# Shaping an antibody against pheromone-binding protein Gp-9

The site on Gp-9, from the fire ant Solenopsis geminata, poses a mixed chemical problem. Its helices carry nonpolar side chains beside charged ones, so a binder must cover greasy surface while compensating any charge it pulls out of water. None of these binders has been made or tested; structures and outcomes alike are computed.

Target: SRDSAKKIGSQYDNFETCITEHGLTEDDIFSIGEVSSGNHKTNHEDTELHKNGCVIQCMLEKDGLMSGADYDEEKMREDYIKETGAQPGDQRIEALNACMHETKDMEDKCDKSLVLVACVLAAEAVLADSSEAA

Starting antibody Fv: VH: EVQLVQSGAEVKKPGASVKVSCKASGYFFLINEIHWVRQAPGQGLEWIGYIYLANGGTTYRRKFQGRVTMTADTSTSTVYMELSSLRSEDTAVYYCAREGFYGFYFDYWGQGTLVTVSS VL: DVQVTQSPSSLSASVGDRVTITCRSSQSVQDYLRRILFSWYLHKPGKAPQLLIYEASKRASGVPDRFSGSGSGTDFTLTISSLQPEDFATYYCQQVYGKETTFGQGTKVEIK

Backbone model:
Amino acid sequence: SRDSAKKIGSQYDNFETCITEHGLTEDDIFSIGEVSSGNHKTNHEDTELHKNGCVIQCMLEKDGLMSGADYDEEKMREDYIKETGAQPGDQRIEALNACMHETKDMEDKCDKSLVLVACVLAAEAVLADSSEAA
Amino acid sequence: EVQLVQSGAEVKKPGASVKVSCKASGYFFLINEIHWVRQAPGQGLEWIGYIYLANGGTTYRRKFQGRVTMTADTSTSTVYMELSSLRSEDTAVYYCAREGFYGFYFDYWGQGTLVTVSS
Amino acid sequence: DVQVTQSPSSLSASVGDRVTITCRSSQSVQDYLRRILFSWYLHKPGKAPQLLIYEASKRASGVPDRFSGSGSGTDFTLTISSLQPEDFATYYCQQVYGKETTFGQGTKVEIK
């Protein structure tokens, strides 16, 4: 959804442009949660998830954070810090770095972008729960 | 460097429980799965189950359902596997192994913990 | 219930031999990203298992060129093109289906 795109630093205007460029509507963008929850292990072939990844990649590319399948890691971190307000030593930054590392050798730019966002969302969810318990 | 360091060997009597720890370091712990695999003497590798650290979800092989519990302490980057109602056939080396968020293979393994169940 | 059948259960070979080990899964093993969820491990007594091949054919970091994996669908093969003294070990295939992992029963490669 729109909130997922903003967490990776993409702006809402790019979201609307990118879903239009891929012939999609907002109703077509819904299943990143399956990947972030670990349900990606269902051996489920799902072309809708691939399309979600393509929209994400499109948004990242328009923000200058990604070129094809390649991350600009420094810009990715800078944009993430700006969007989240993360301070030095914040575990969310460590999580972003780990997620980029986990996906760096993926060849398909759409799948790579999908997995990156799902990974970051999963990490943020667990870190938010730990913070609430404190 | 990624390390998984397990607790030491245990000797237990039938009917008891054992709790093995696996402490992770050198990577971001919270987005990975930790799997447990055992090898009884003269036998092959046997998968037990995993815990997904992002939400605490667990999956156990049916054979172990009801006897195994996996938990995590995120503040210490440690996973625990508890196996109850021990039998002599539970004597084995127990390994923890890391599976990345994206990958479906075990790239790093703990050193193993020998659990011996004898009367 | 997904089953994985590994063969042979043991073999004897000499240094320099070409060794082939096969695994057959009862189910096709791809994920939502169309990756083949099949891997091979080496295991020596007293040591943890070591990943050799992932996604059917990709060598893990530090694994020598003599190890190769192939296969798709339900049939998978590990080949050691020229067996070395350090390769005498037990080899296991692994497949993932749904949330569960299954190992083959193992192939012990012994010195002839």

Numbering is sequential along each chain. H: and L: mark the binder's heavy and light chains, and unprefixed residues belong to the target.

## 1. H:G103K

Our model estimates that H:G103K greatly boosts binding. This CDR-H3 glycine has no steady contact, whereas lysine lies against E102 and hydrogen-bonds to its backbone. A positive side chain plausibly suits that acidic neighbor. The replacement is kept.

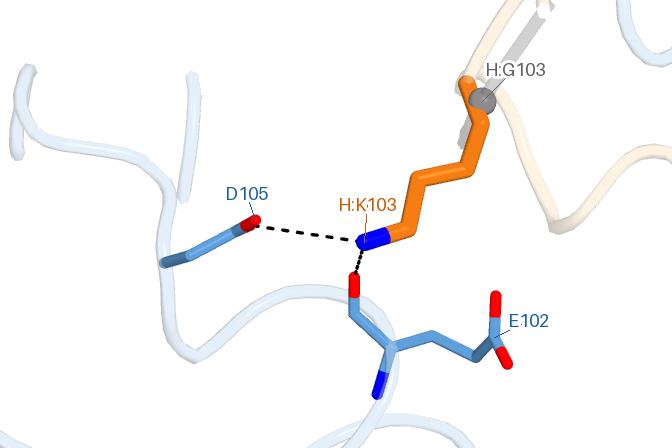
H:G103K near E102 and D105, with the old residue gray, the new orange and the target's residues blue. Throughout, dashed lines are the polar contacts of just the one model drawn; a bond that most other predictions lack is treated as absent in the text.

## 2. L:G98Y

L:G98Y is likely a wash for predicted binding. In CDR-L3, glycine grazes H40 and K41, while tyrosine rests on T42 and N43. Covering these polar residues apparently earns little, and glycine stays.

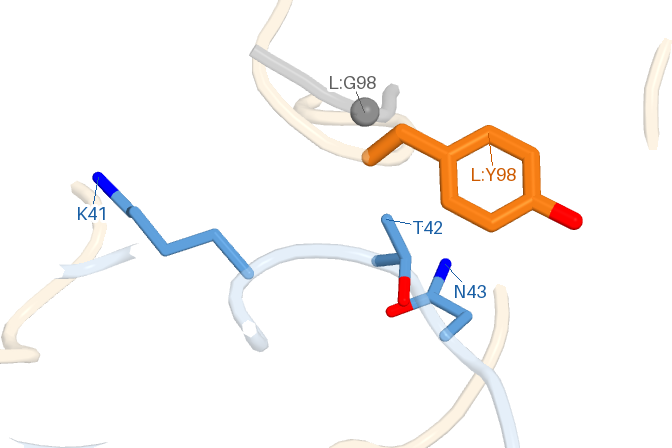
L:G98Y beside K41, T42 and N43.

## 3. H:F101Y, H:Y102F, L:K99S

For H:F101Y, H:Y102F and L:K99S together, the predicted verdict is an equivalent binder. In CDR-H3, H:Y101 still covers V115, A118 and C119 and adds a hydrogen bond to the A118 backbone, while H:F102 gives up those to the V35 and G38 backbones. L:S99 settles against H40. Gains and losses may cancel, and nothing is kept.

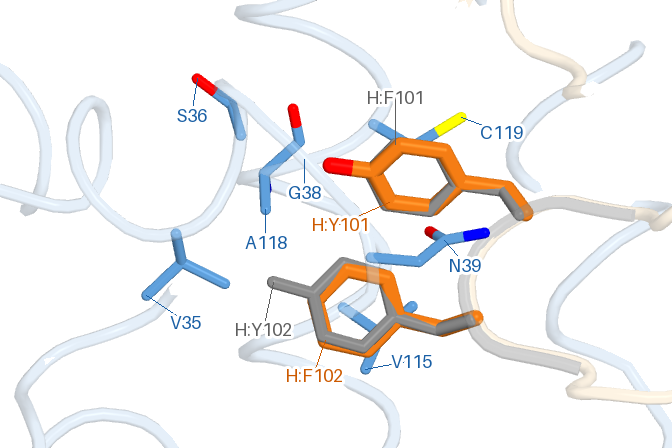
H:F101Y and H:Y102F among V35, G38, V115, A118 and C119.

## 4. H:Y102H

Our model estimates that H:Y102H leaves binding about unchanged. Histidine preserves the hydrogen bond to the V35 backbone and forms one with H40, perhaps offsetting lost contact with G38, N39 and V115. Tyrosine stays.

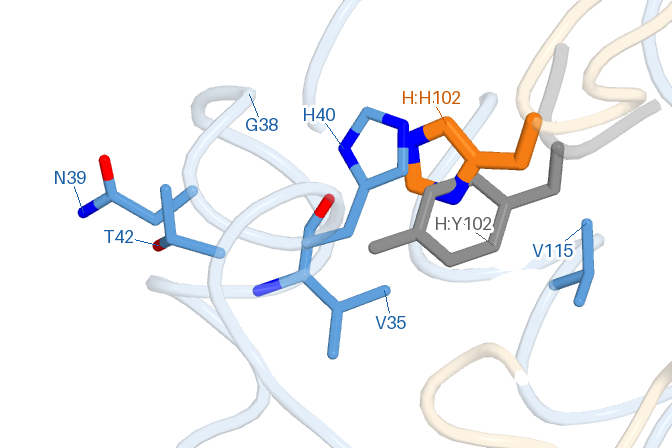
H:Y102H near V35, H40 and V115.

## 5. H:K103R, L:Y32N, L:K99S

Combining H:K103R, L:Y32N and L:K99S is a predicted setback. Arginine retains the bond to the E102 backbone and adds a salt bridge with D105, and serine touches K41. In CDR-L1, however, asparagine loses the tyrosine's hold on K41, T42 and L49. No single replacement can be blamed, and all are dropped.

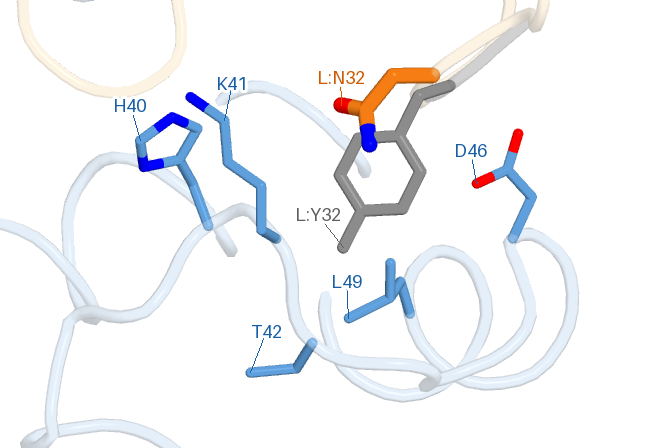
L:Y32N among H40, K41, T42, D46 and L49.

## 6. H:Y102F

For H:Y102F alone, the computed verdict is an equivalent binder. The ring still meets V35 and V115 without the hydrogen bonds to the V35 and G38 backbones, suggesting that the hydroxyl is dispensable. Design 1 remains the best design so far.

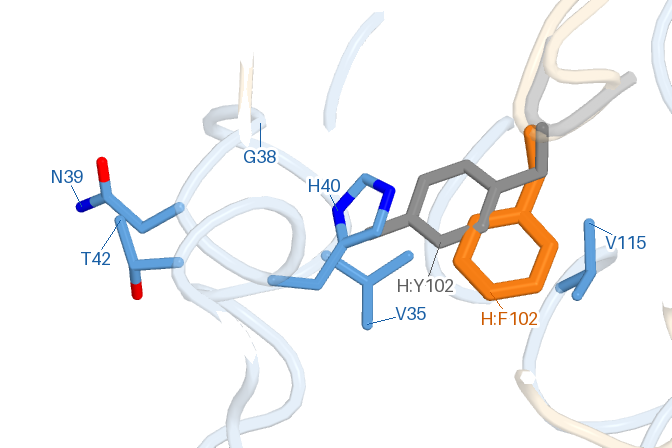
H:Y102F near V35, G38, H40 and V115.

## 7. L:K99Y

Our model estimates that L:K99Y diminishes binding. Lysine only brushes H40 and K41, while tyrosine contacts K41 and T42 and hydrogen-bonds to their backbones. Meanwhile H:Y52 loses its bond to S36 and its contact with S37, so the local gain may cost fit elsewhere. Lysine stays.

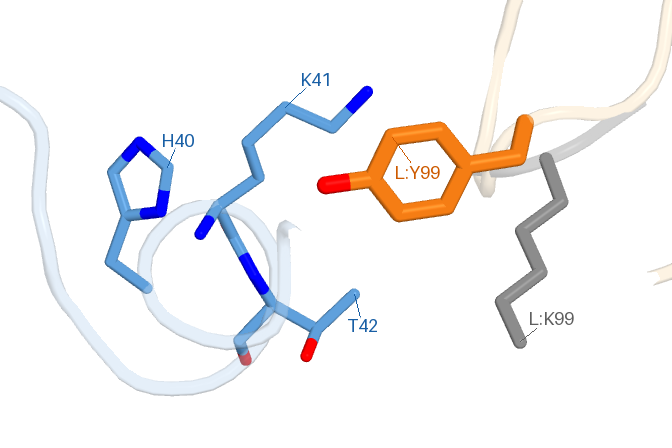
L:K99Y beside H40, K41 and T42.

## 8. H:F28N

H:F28N is predicted to be a large setback. This CDR-H1 phenylalanine spans E94, A95, A98 and A123. Asparagine reaches only A95, and the binder shifts on the target. A small polar amide is probably poor cover for an alanine-rich surface, and the replacement is dropped.

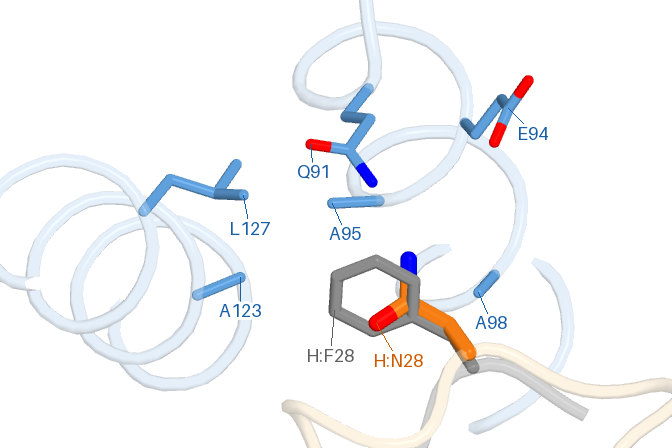
H:F28N facing E94, A95, A98 and A123.

## 9. H:N32Y, H:F101Y, H:Y102F

For H:N32Y, H:F101Y and H:Y102F together, the predicted verdict is a slightly improved binder. In CDR-H1, H:Y32 presses against and hydrogen-bonds to E102, which asparagine hardly reaches. H:Y101 bonds to the C119 backbone, H:F102 covers V35, H40 and V115, and H:K103 gains a salt bridge with E102. Comparison with design 3 points toward H:N32Y but does not isolate it. All three are kept.

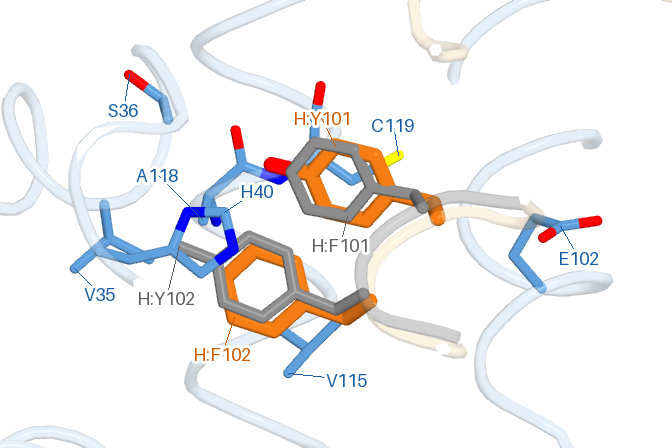
H:F101Y and H:Y102F among V35, H40, E102, V115 and C119.

## 10. H:L53Y, L:G98H, L:K99Q

Our model estimates that H:L53Y, L:G98H and L:K99Q together hardly change binding. In CDR-H2, tyrosine merely skims V126, as leucine does. Histidine finds no steady partner, and glutamine loosens the lysine's contact with K41 and T42. None is carried forward.

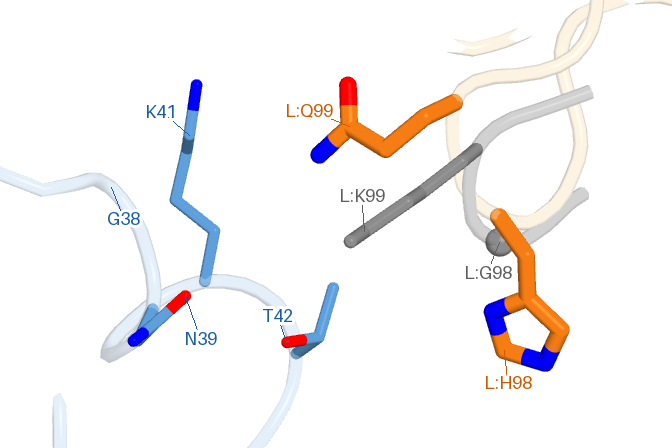
L:K99Q and L:G98H near G38, N39, K41 and T42.

## 11. H:F104Y

H:F104Y is likely a wash in the model. This CDR-H3 ring stays against K41 and exchanges packing with H40 for a hydrogen bond, which may only repay the hydroxyl's lost bonds to water. Phenylalanine stays.

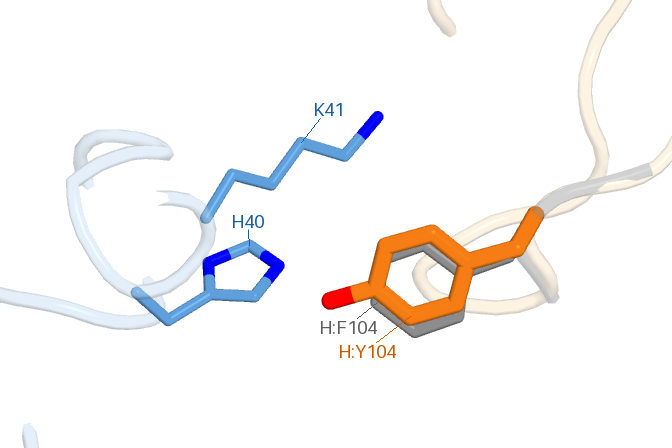
H:F104Y beside H40 and K41.

## 12. L:R35L

For L:R35L, the predicted verdict is an impaired binder. This CDR-L1 arginine lies against M106, while leucine makes no lasting contact. The salt bridge from H:E33 to K41 also disappears. Reach may matter more here than nonpolar character, and arginine stays.

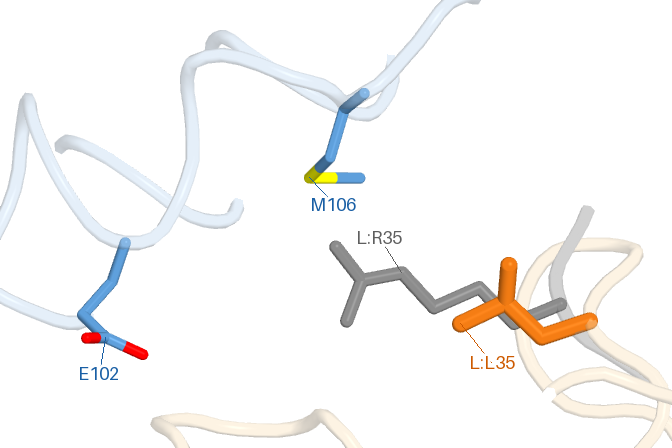
L:R35L near E102 and M106.

## 13. H:A54G, H:E99S, H:Y101F

Our model estimates that H:A54G, H:E99S and H:Y101F together sharply diminish binding. Serine removes the CDR-H3 salt bridge with K41, phenylalanine lacks the hydrogen bonds to E102 and C119, and glycine gives up a faint CDR-H2 contact with A122. H:R98 also loses its salt bridge with E102. Lost charge pairing is a plausible cause, though no replacement is isolated. All are dropped.

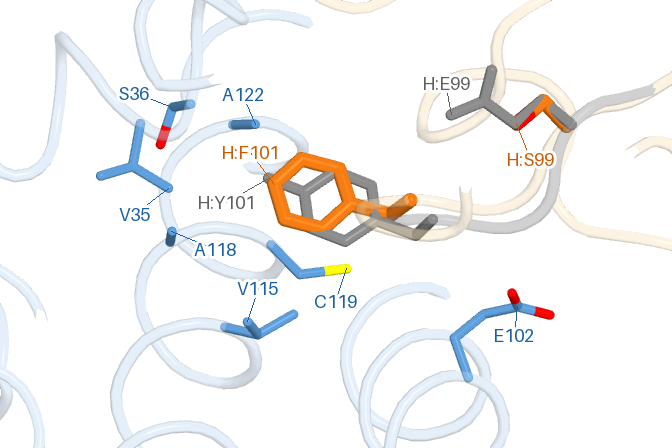
H:Y101F and H:E99S with S36, E102, V115, A118 and C119.

## 14. L:Y32N

L:Y32N alone is expected to be a wash. The tyrosine's contacts with H40 and L49 give way to a hydrogen bond from the asparagine's backbone to D46. This cautions against blaming it for design 5, although the background differs. Tyrosine stays.

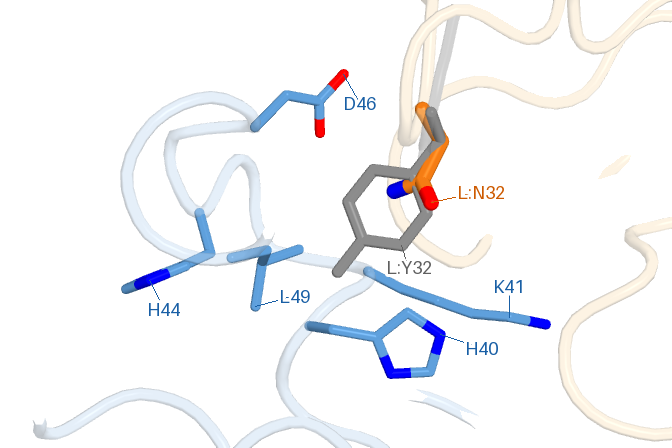
L:Y32N near H40, D46 and L49.

## 15. L:F38L

For L:F38L, the modelled verdict is an equivalent binder. Neither side chain at this CDR-L1 position steadily touches the target, which probably explains the indifference. Design 9 remains the best design so far.

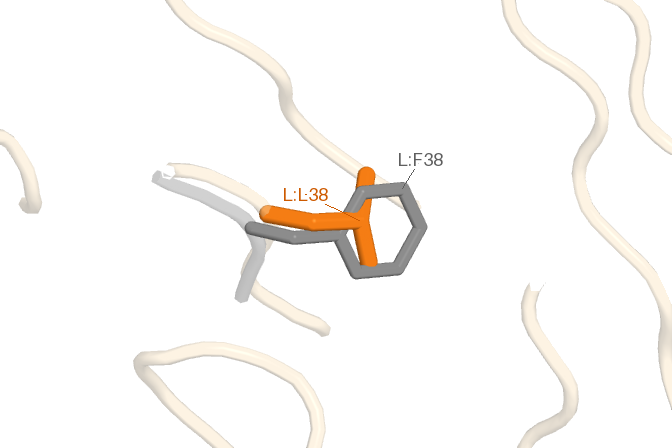
L:F38L, with no target residue close enough to draw.

## 16. L:R34T

Our model estimates that L:R34T slightly boosts binding. This CDR-L1 arginine forms salt bridges with D108 and D111, whereas threonine just grazes D111. Nearby, L:Y32 gains a hydrogen bond to the N43 backbone, but the contacts do not clearly explain the improvement. The replacement is kept.

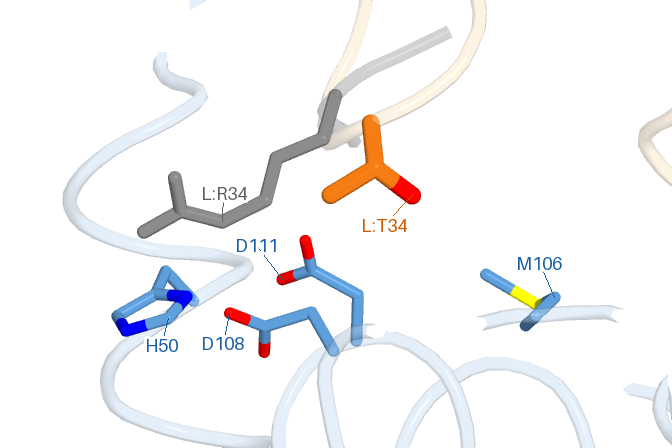
L:R34T near D108 and D111.

## 17. H:N55T

H:N55T is likely a wash for computed binding. In CDR-H2, the asparagine's hydrogen bond to the S37 backbone becomes simple packing against that residue, apparently an even trade. Asparagine stays.

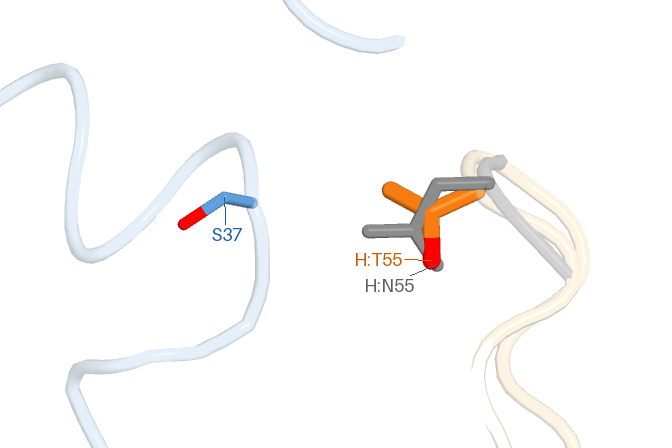
H:N55T beside S37.

## What this target wants

Design 16 is the best overall and is predicted to bind far better than the start. It carries H:N32Y, H:F101Y, H:Y102F, H:G103K and L:R34T.

Final sequence: VH: EVQLVQSGAEVKKPGASVKVSCKASGYFFLIYEIHWVRQAPGQGLEWIGYIYLANGGTTYRRKFQGRVTMTADTSTSTVYMELSSLRSEDTAVYYCAREGYFKFYFDYWGQGTLVTVSS VL: DVQVTQSPSSLSASVGDRVTITCRSSQSVQDYLTRILFSWYLHKPGKAPQLLIYEASKRASGVPDRFSGSGSGTDFTLTISSLQPEDFATYYCQQVYGKETTFGQGTKVEIK

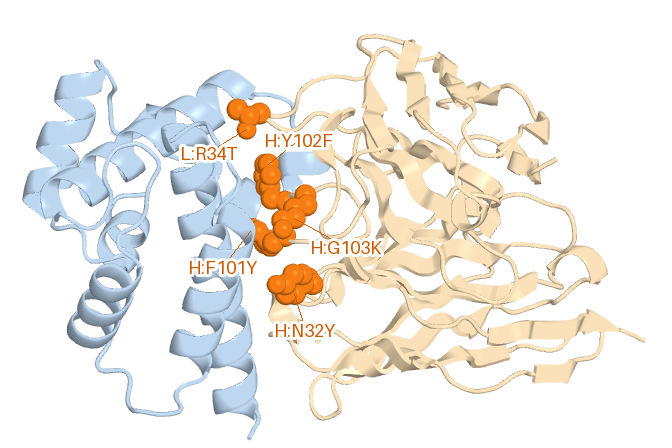
The final complex, with the target pale blue, the binder pale orange and side chains that differ from the start as orange spheres.

The predictions favor an interface carried mainly by CDR-H1 and CDR-H3. A large nonpolar side chain at H:28 covers the patch around A95 and A123, while aromatic rings at H:101, H:102 and H:104 cover C119, V115, V35 and K41. Hydroxyls at H:102 and H:104 appear optional.

They also favor complementary charge around E102 and K41. Lysine at H:103 gives the clearest gain and joins H:R98 and H:Y32 at E102, while acidic H:E33 and H:E99 pair with K41. In the light chain, they prefer arginine at L:35 and, slightly, threonine at L:34, so not every salt bridge is worth keeping.

The predictions argue against a small polar residue at H:28, leucine at L:35, tyrosine at L:99, and combinations that strip charge pairs from K41 and E102. A new hydrogen bond or contact is best judged alongside whatever the rest of the interface loses.